The target is a ribosome-associated protein from Bacillota, possibly a single domain of it: MYKEIKIQEEYIKLDQLLKMADLVQSGGHAKLMIQDGMVKLNGIKEYQRGKKIRVGDVVEIQGNKVKVIE

The starting binder is a nanobody, numbered sequentially along its chain: EVQLLESGGGEVQPGGSLRLSCAASGFTFSIYVMSWYRQAPGKQREWVSVISRRGRTAYAESVKGRFTISRDNAKNTLYLQMSSLRAEDTAVYYCTSIGESGSSDGGYIFYWGQGTLVTVKP

All structures and effects on binding described here are computed predictions, not measurements.

## Mutant 1

What happens when the binder has leucine in place of Val33, valine in place of Ala58 and tyrosine in place of Ile98?

Predicted binding is improved, and this becomes the parent sequence, the base for further mutations. Leu33 and Tyr98 both reach target Met33, Tyr98 adds a hydrogen bond to the backbone of target Gln62, and Val58 extends from target Gly28 to His29 and Leu32. The larger side chains probably fill the interface better, though their contributions cannot be separated.

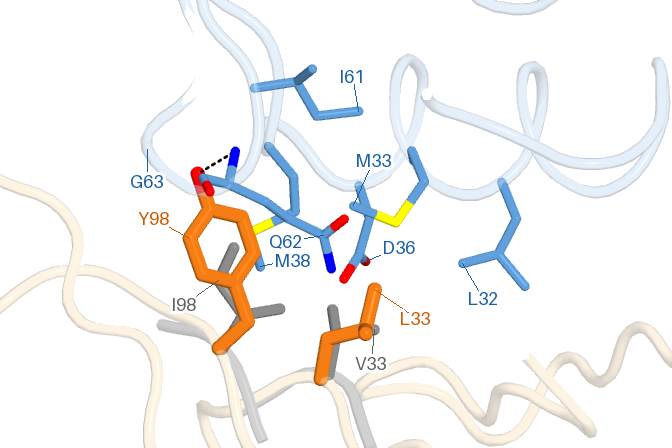
Mutations to Tyr98 and Leu33 are shown near target Met33, Met38 and Gln62, with old side chains gray, new ones orange and target residues blue. Only one of the repeated predictions is pictured each time, with dashes for its possible hydrogen bonds; a bond that most other predictions lack is treated as absent in the text.

## Mutant 2

How does the binder fare with tryptophan in place of Val50, lysine in place of Arg56 and phenylalanine in place of Tyr98?

The predicted loss is large, with no reliable binding arrangement. Tryptophan may crowd target Leu32, where Val50 rests, and phenylalanine lacks the hydroxyl that likely bonds to target Gln62. The parent sequence stays.

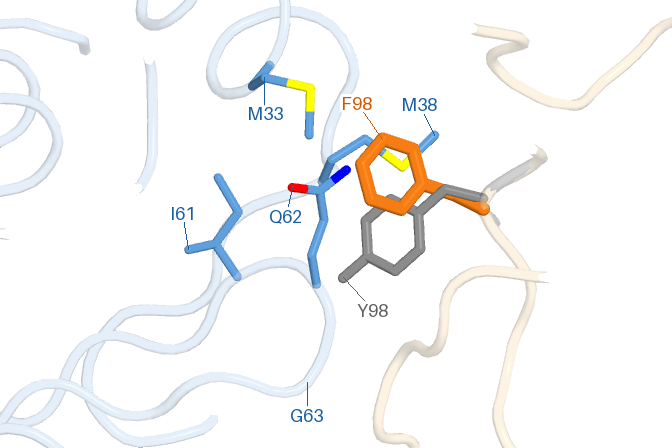
Phenylalanine in place of Tyr98 is overlaid on the parent's pose, near target Met33, Met38 and Gln62.

## Mutant 3

What comes of serine in place of Gly107 and phenylalanine in place of Tyr108, both in the binder's CDR3 loop?

They bring a predicted gain, and both are kept. Residue 108 gives up a hydrogen bond to the backbone of target Gly37 but now lies against Val39 and Lys45 as well as Met38 and Lys40. Ser107 only grazes target Lys40, so the broader packing seems the likelier cause.

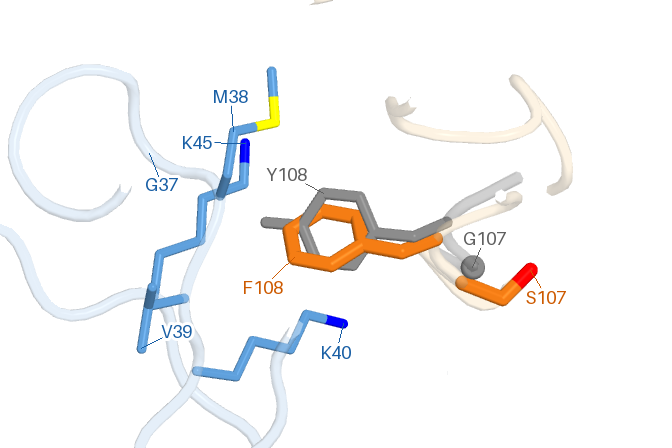
The mutations to Phe108 and Ser107 appear with target Met38, Val39, Lys40 and Lys45.

## Mutant 4

What about tyrosine in place of Ser52 and histidine in place of Tyr98?

This is expected to be a much weaker binder and is dropped. Its placement is uncertain, but a ring at 52 may be too bulky beside target Leu32, and the shorter histidine may miss Tyr98's hydrogen bonds to the target backbone at Met38 and Gln62.

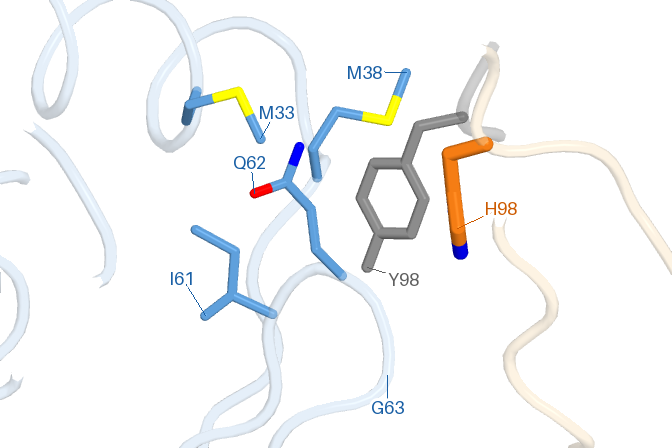
Histidine in place of Tyr98 is superimposed on the parent's pose, beside target Met38 and Gln62.

## Mutant 5

What follows from threonine in place of Val50, arginine in place of Ser52 and phenylalanine in place of Tyr98?

Predicted binding is sharply reduced, and none is kept. With no dependable model of the complex, the cause is open: polarity and bulk are added beside the hydrophobic target Leu32 just as residue 98 loses its hydroxyl.

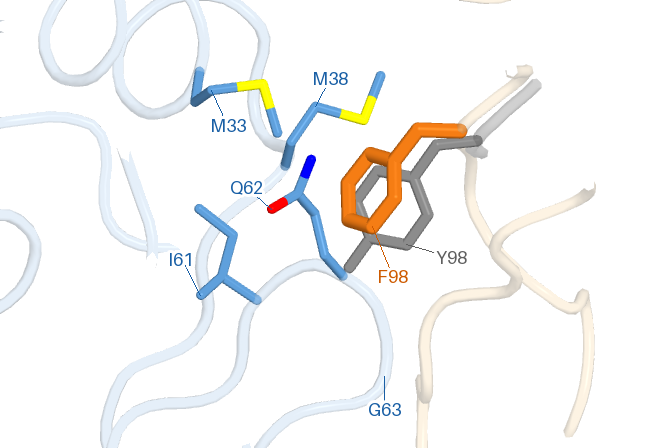
Phenylalanine in place of Tyr98 is drawn with target Met33, Met38 and Gln62.

## Mutant 6

How do alanine in place of Leu33 and methionine in place of Thr57 affect the binder?

They cause a large predicted loss and are discarded. Leu33, in CDR1, nestles against target Leu32, Met33 and Met38, whereas alanine hardly reaches Asp36 and Met38. Residue 57 only brushes target Leu32 either way. Lost hydrophobic packing probably outweighs a new contact between binder Arg53 and target Asp36.

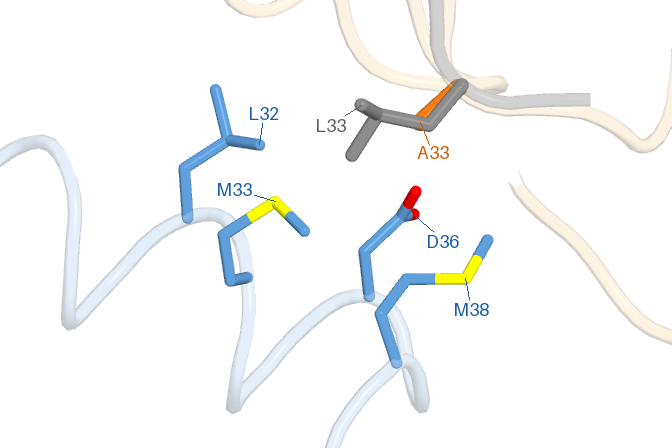
Alanine in place of Leu33 is shown among target Leu32, Met33, Asp36 and Met38.

## Mutant 7

What is the effect of threonine in place of Ser52, arginine in place of Phe108 and tyrosine in place of Phe110?

A far weaker binder is expected, so the parent sequence stands. No convincing complex emerges. Arginine would bring a positive charge close to target Lys40 and Lys45, although the mutations at 52, beside target Leu32, and 110, beside target Gln62, could also matter.

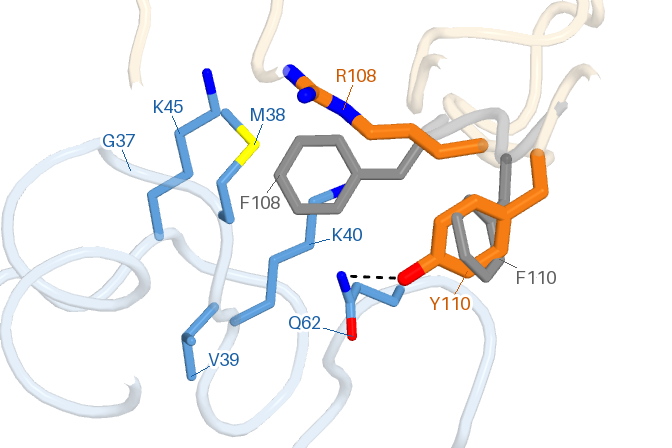
The mutations to Arg108 and Tyr110 appear with target Lys40, Lys45 and Gln62.

## Mutant 8

What happens with alanine in place of Gly106 and aspartate in place of Ser107?

Predicted binding is essentially unchanged, and neither is adopted. Residue 106 bonds to target Lys40 through its backbone, which alanine can do too. Asp107 sits near the like-charged target Glu60, perhaps cancelling any attraction to the lysine.

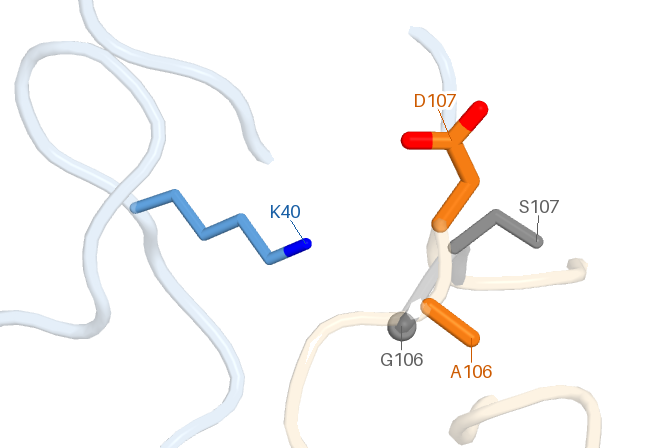
The mutations to Ala106 and Asp107 are drawn beside target Lys40.

## Mutant 9

How does the binder respond to leucine in place of Arg56 and isoleucine in place of Val58, both in CDR2?

Predicted binding is reduced, and the parent sequence is retained. Leu56 cannot make arginine's hydrogen bond to target Gln35, and Ile58 loses touch with target His29. Either could be responsible, despite new contacts between binder Arg53 and target Asp36.

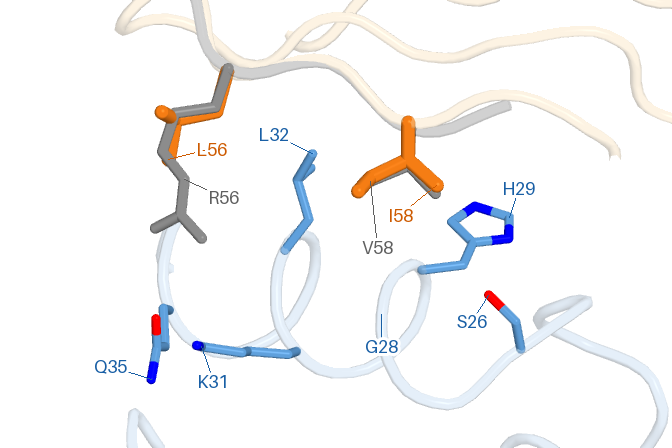
The mutations to Ile58 and Leu56 are shown with target Gly28, His29, Leu32 and Gln35.

## Mutant 10

What about serine in place of Ile31 and methionine in place of Phe110?

This is expected to be a stronger binder and becomes the parent sequence. Ser31 makes a faint new contact with target Met38, while Met110 rests on target Gln62 as phenylalanine does. These small differences do not explain the gain.

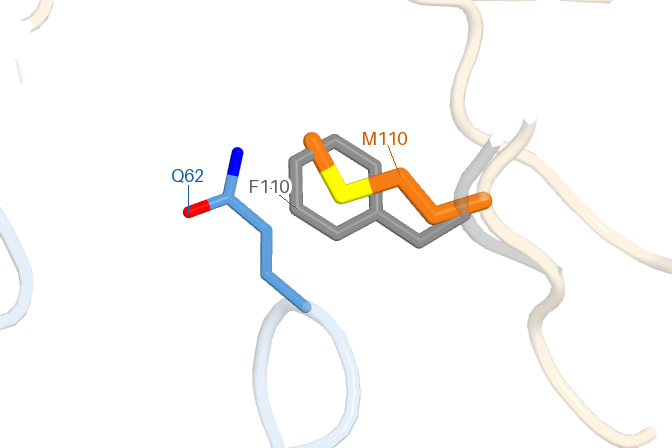
Methionine in place of Phe110 appears beside target Gln62.

## Mutant 11

What do lysine in place of Arg53 and leucine in place of Phe108 do?

They leave predicted binding about level and are not carried forward. Lys53 still hydrogen-bonds to target Asp36 but lacks arginine's salt bridge. Leu108 keeps target Met38 and Lys40 while releasing Val39 and Lys45, suggesting that those last two contacts are dispensable.

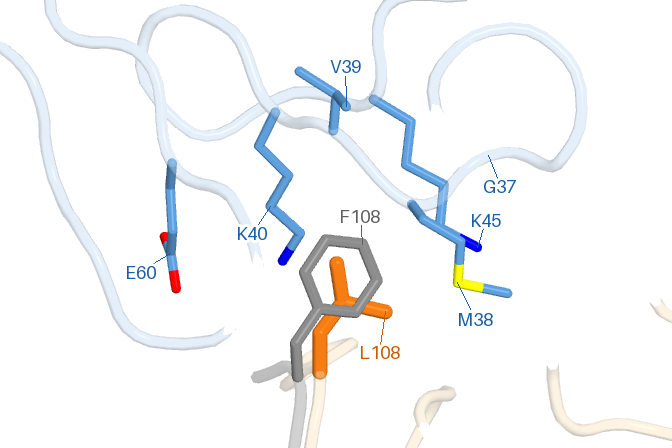
Leucine in place of Phe108 is drawn with target Met38, Val39, Lys40 and Lys45.

## Mutant 12

What results from aspartate in place of Arg56 and phenylalanine in place of Met110?

There is little predicted change, so the parent sequence stays. Asp56 loses the hydrogen bond to target Gln35 and only skims Leu32, while binder Arg53 gains packing against target Asp36. Residue 110 contacts target Gln62 either way. The mutations may be neutral or may offset each other.

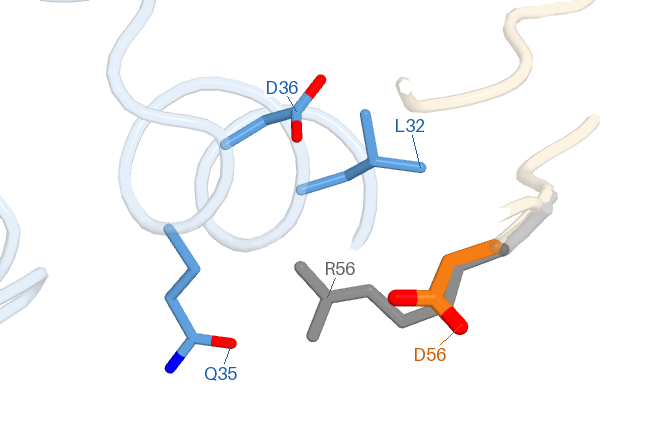
Aspartate in place of Arg56 is shown near target Leu32, Gln35 and Asp36.

## Mutant 13

And what if aspartate in place of Arg56 is paired with leucine in place of Phe108?

Predicted binding is improved, and both join the parent sequence. The contacts repeat those already seen: Asp56 lets go of target Gln35, Arg53 settles against target Asp36, and Leu108 covers target Met38 and Lys40. Removing a positive charge near target Lys31, which Arg56 approaches in an earlier parent, may help, but neither mutation is tested alone.

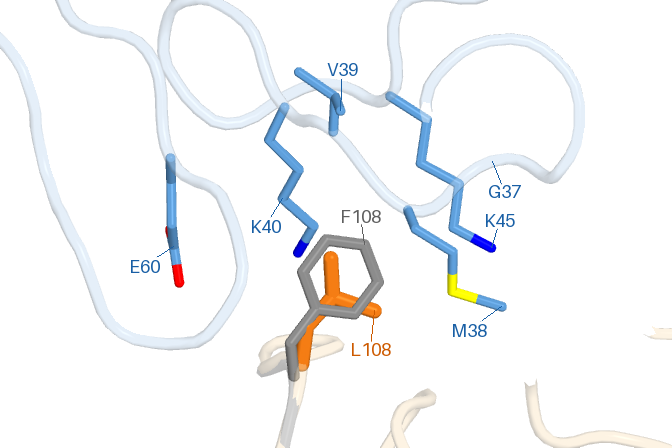
Leucine in place of Phe108 appears with target Met38 and Lys40.

## Mutant 14

How does the binder fare with phenylalanine in place of Tyr32 and phenylalanine in place of Leu108?

It is expected to bind about as well, and neither is kept. Binder residue 32 makes no lasting target contact in either form. Phe108 regains target Val39 and Lys45 without evident benefit, so either hydrophobic side chain seems to serve.

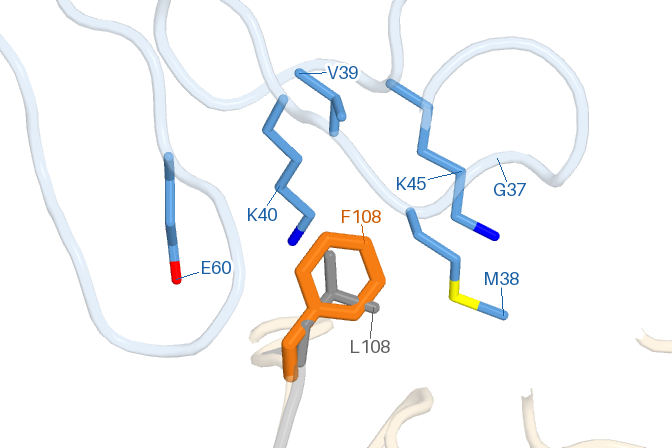
Phenylalanine in place of Leu108 is shown with target Met38, Val39, Lys40 and Lys45.

## Mutant 15

What comes of leucine in place of Gly99 and glutamine in place of Glu100?

A large predicted loss rules the pair out, and the binder cannot be placed with confidence. Neutral glutamine cannot form Glu100's salt bridge to target Lys45. Gly99 lies just within reach of target Met38, where leucine may lack room or distort the loop.

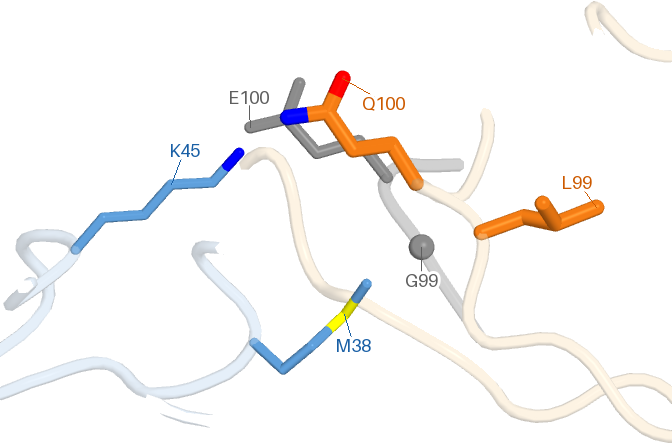
The mutations to Gln100 and Leu99 are drawn with target Met38 and Lys45.

## Mutant 16

What if leucine in place of Gly99 comes with isoleucine in place of Leu108?

Predicted binding is again greatly reduced, with no trustworthy pose, and the parent sequence stands. Glu100 is intact here, so suspicion falls on Leu99, although isoleucine's branching could also fit poorly against target Met38 and Lys40.

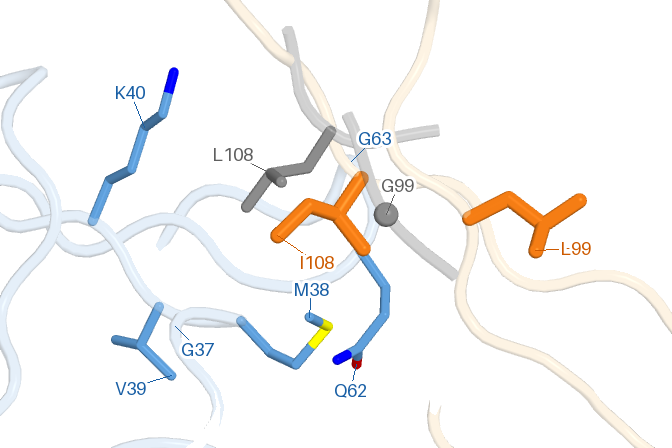
The mutations to Ile108 and Leu99 appear near target Met38, Lys40 and Gln62.

## Mutant 17

What is the effect of methionine in place of Val58 and glutamine in place of Glu100?

This mutant is expected to be a much weaker binder and is set aside. Its contacts are uncertain. Methionine may be too long for valine's spot against target Gly28, His29 and Leu32, and glutamine again removes the charge facing target Lys45.

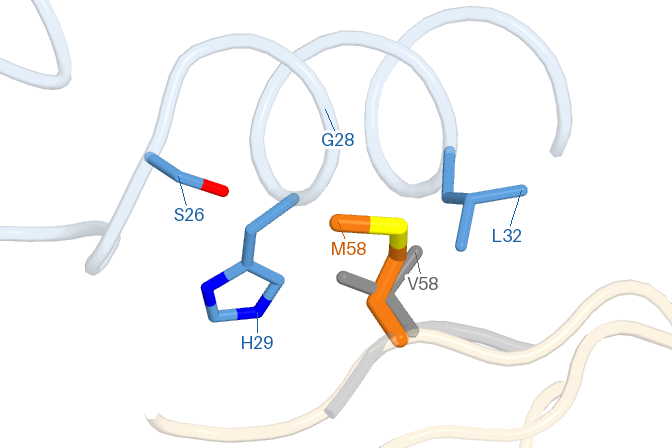
Methionine in place of Val58 is shown beside target Gly28, His29 and Leu32.

## Mutant 18

What happens with aspartate in place of Glu100 and valine in place of Ile109?

The result is a predicted gain, and both are carried forward. Asp100 preserves the salt bridge to target Lys45 without glutamate's packing, suggesting that charge matters more than length. Residue 109 has no consistent target contact before or after, and the contacts leave the gain unexplained.

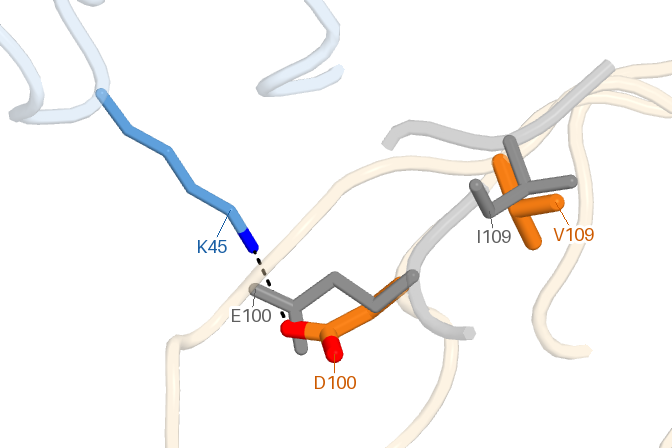
The mutations to Asp100 and Val109 are drawn with target Lys45.

## Mutant 19

How does the binder respond to tyrosine in place of Leu33 and leucine in place of Val58?

Predicted binding falls steeply, no clear binding mode remains, and neither is kept. Tyrosine may overfill the space by target Met33, Asp36 and Met38, while leucine may crowd the target helix at Gly28 and His29.

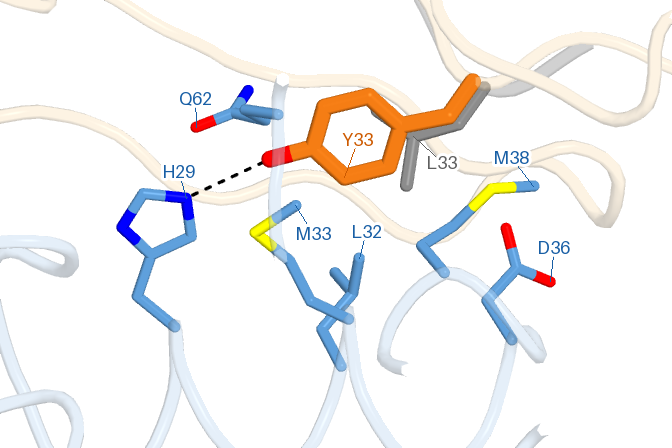
Tyrosine in place of Leu33 appears among target Met33, Asp36 and Met38.

## What does this target want from a binder?

The best design is mutant 18, expected to be a far stronger binder than the starting nanobody, with a confidently modelled interface: EVQLLESGGGEVQPGGSLRLSCAASGFTFSSYLMSWYRQAPGKQREWVSVISRRGDTVYAESVKGRFTISRDNAKNTLYLQMSSLRAEDTAVYYCTSYGDSGSSDGSLVMYWGQGTLVTVKP

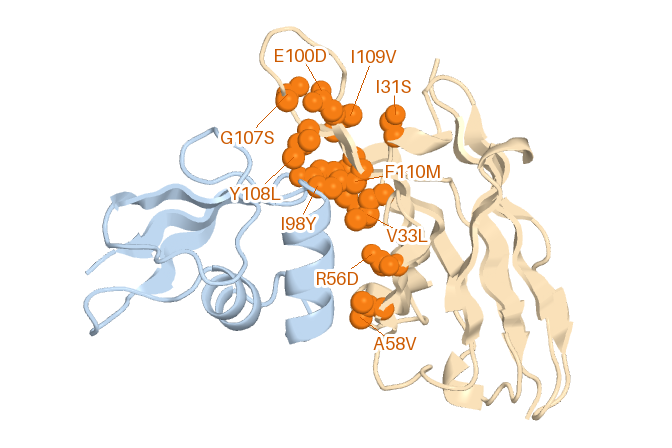
The whole complex shows the target in pale blue and the binder in pale orange, with side chains that differ from the start as orange spheres.

The predictions favor medium-sized hydrophobic side chains over the target's Gly28 to Asp36 helix and neighboring Met38. Binder Leu33, Val50 and Val58 supply these, flanked by Trp47 and a small Ser52. Tyr98 combines packing against target Met33 and Met38 with hydrogen bonds to the target backbone. Leucine or phenylalanine at 108 covers target Met38 and Lys40, while binder Met110 and Tyr37 meet target Gln62.

Around this core, they favor complementary charges: arginine or lysine at 53 for target Asp36, and an acidic residue at 100 for target Lys45. The hydrogen bond from binder Arg56 appears expendable.

They disfavor alanine or tyrosine at binder position 33, anything larger than valine at 58, added bulk at 50, 52 or 99, replacement of Tyr98, loss of the charge at 100 and arginine at 108. Each warning rests on mutants with several mutations, so blame for any single position remains an inference.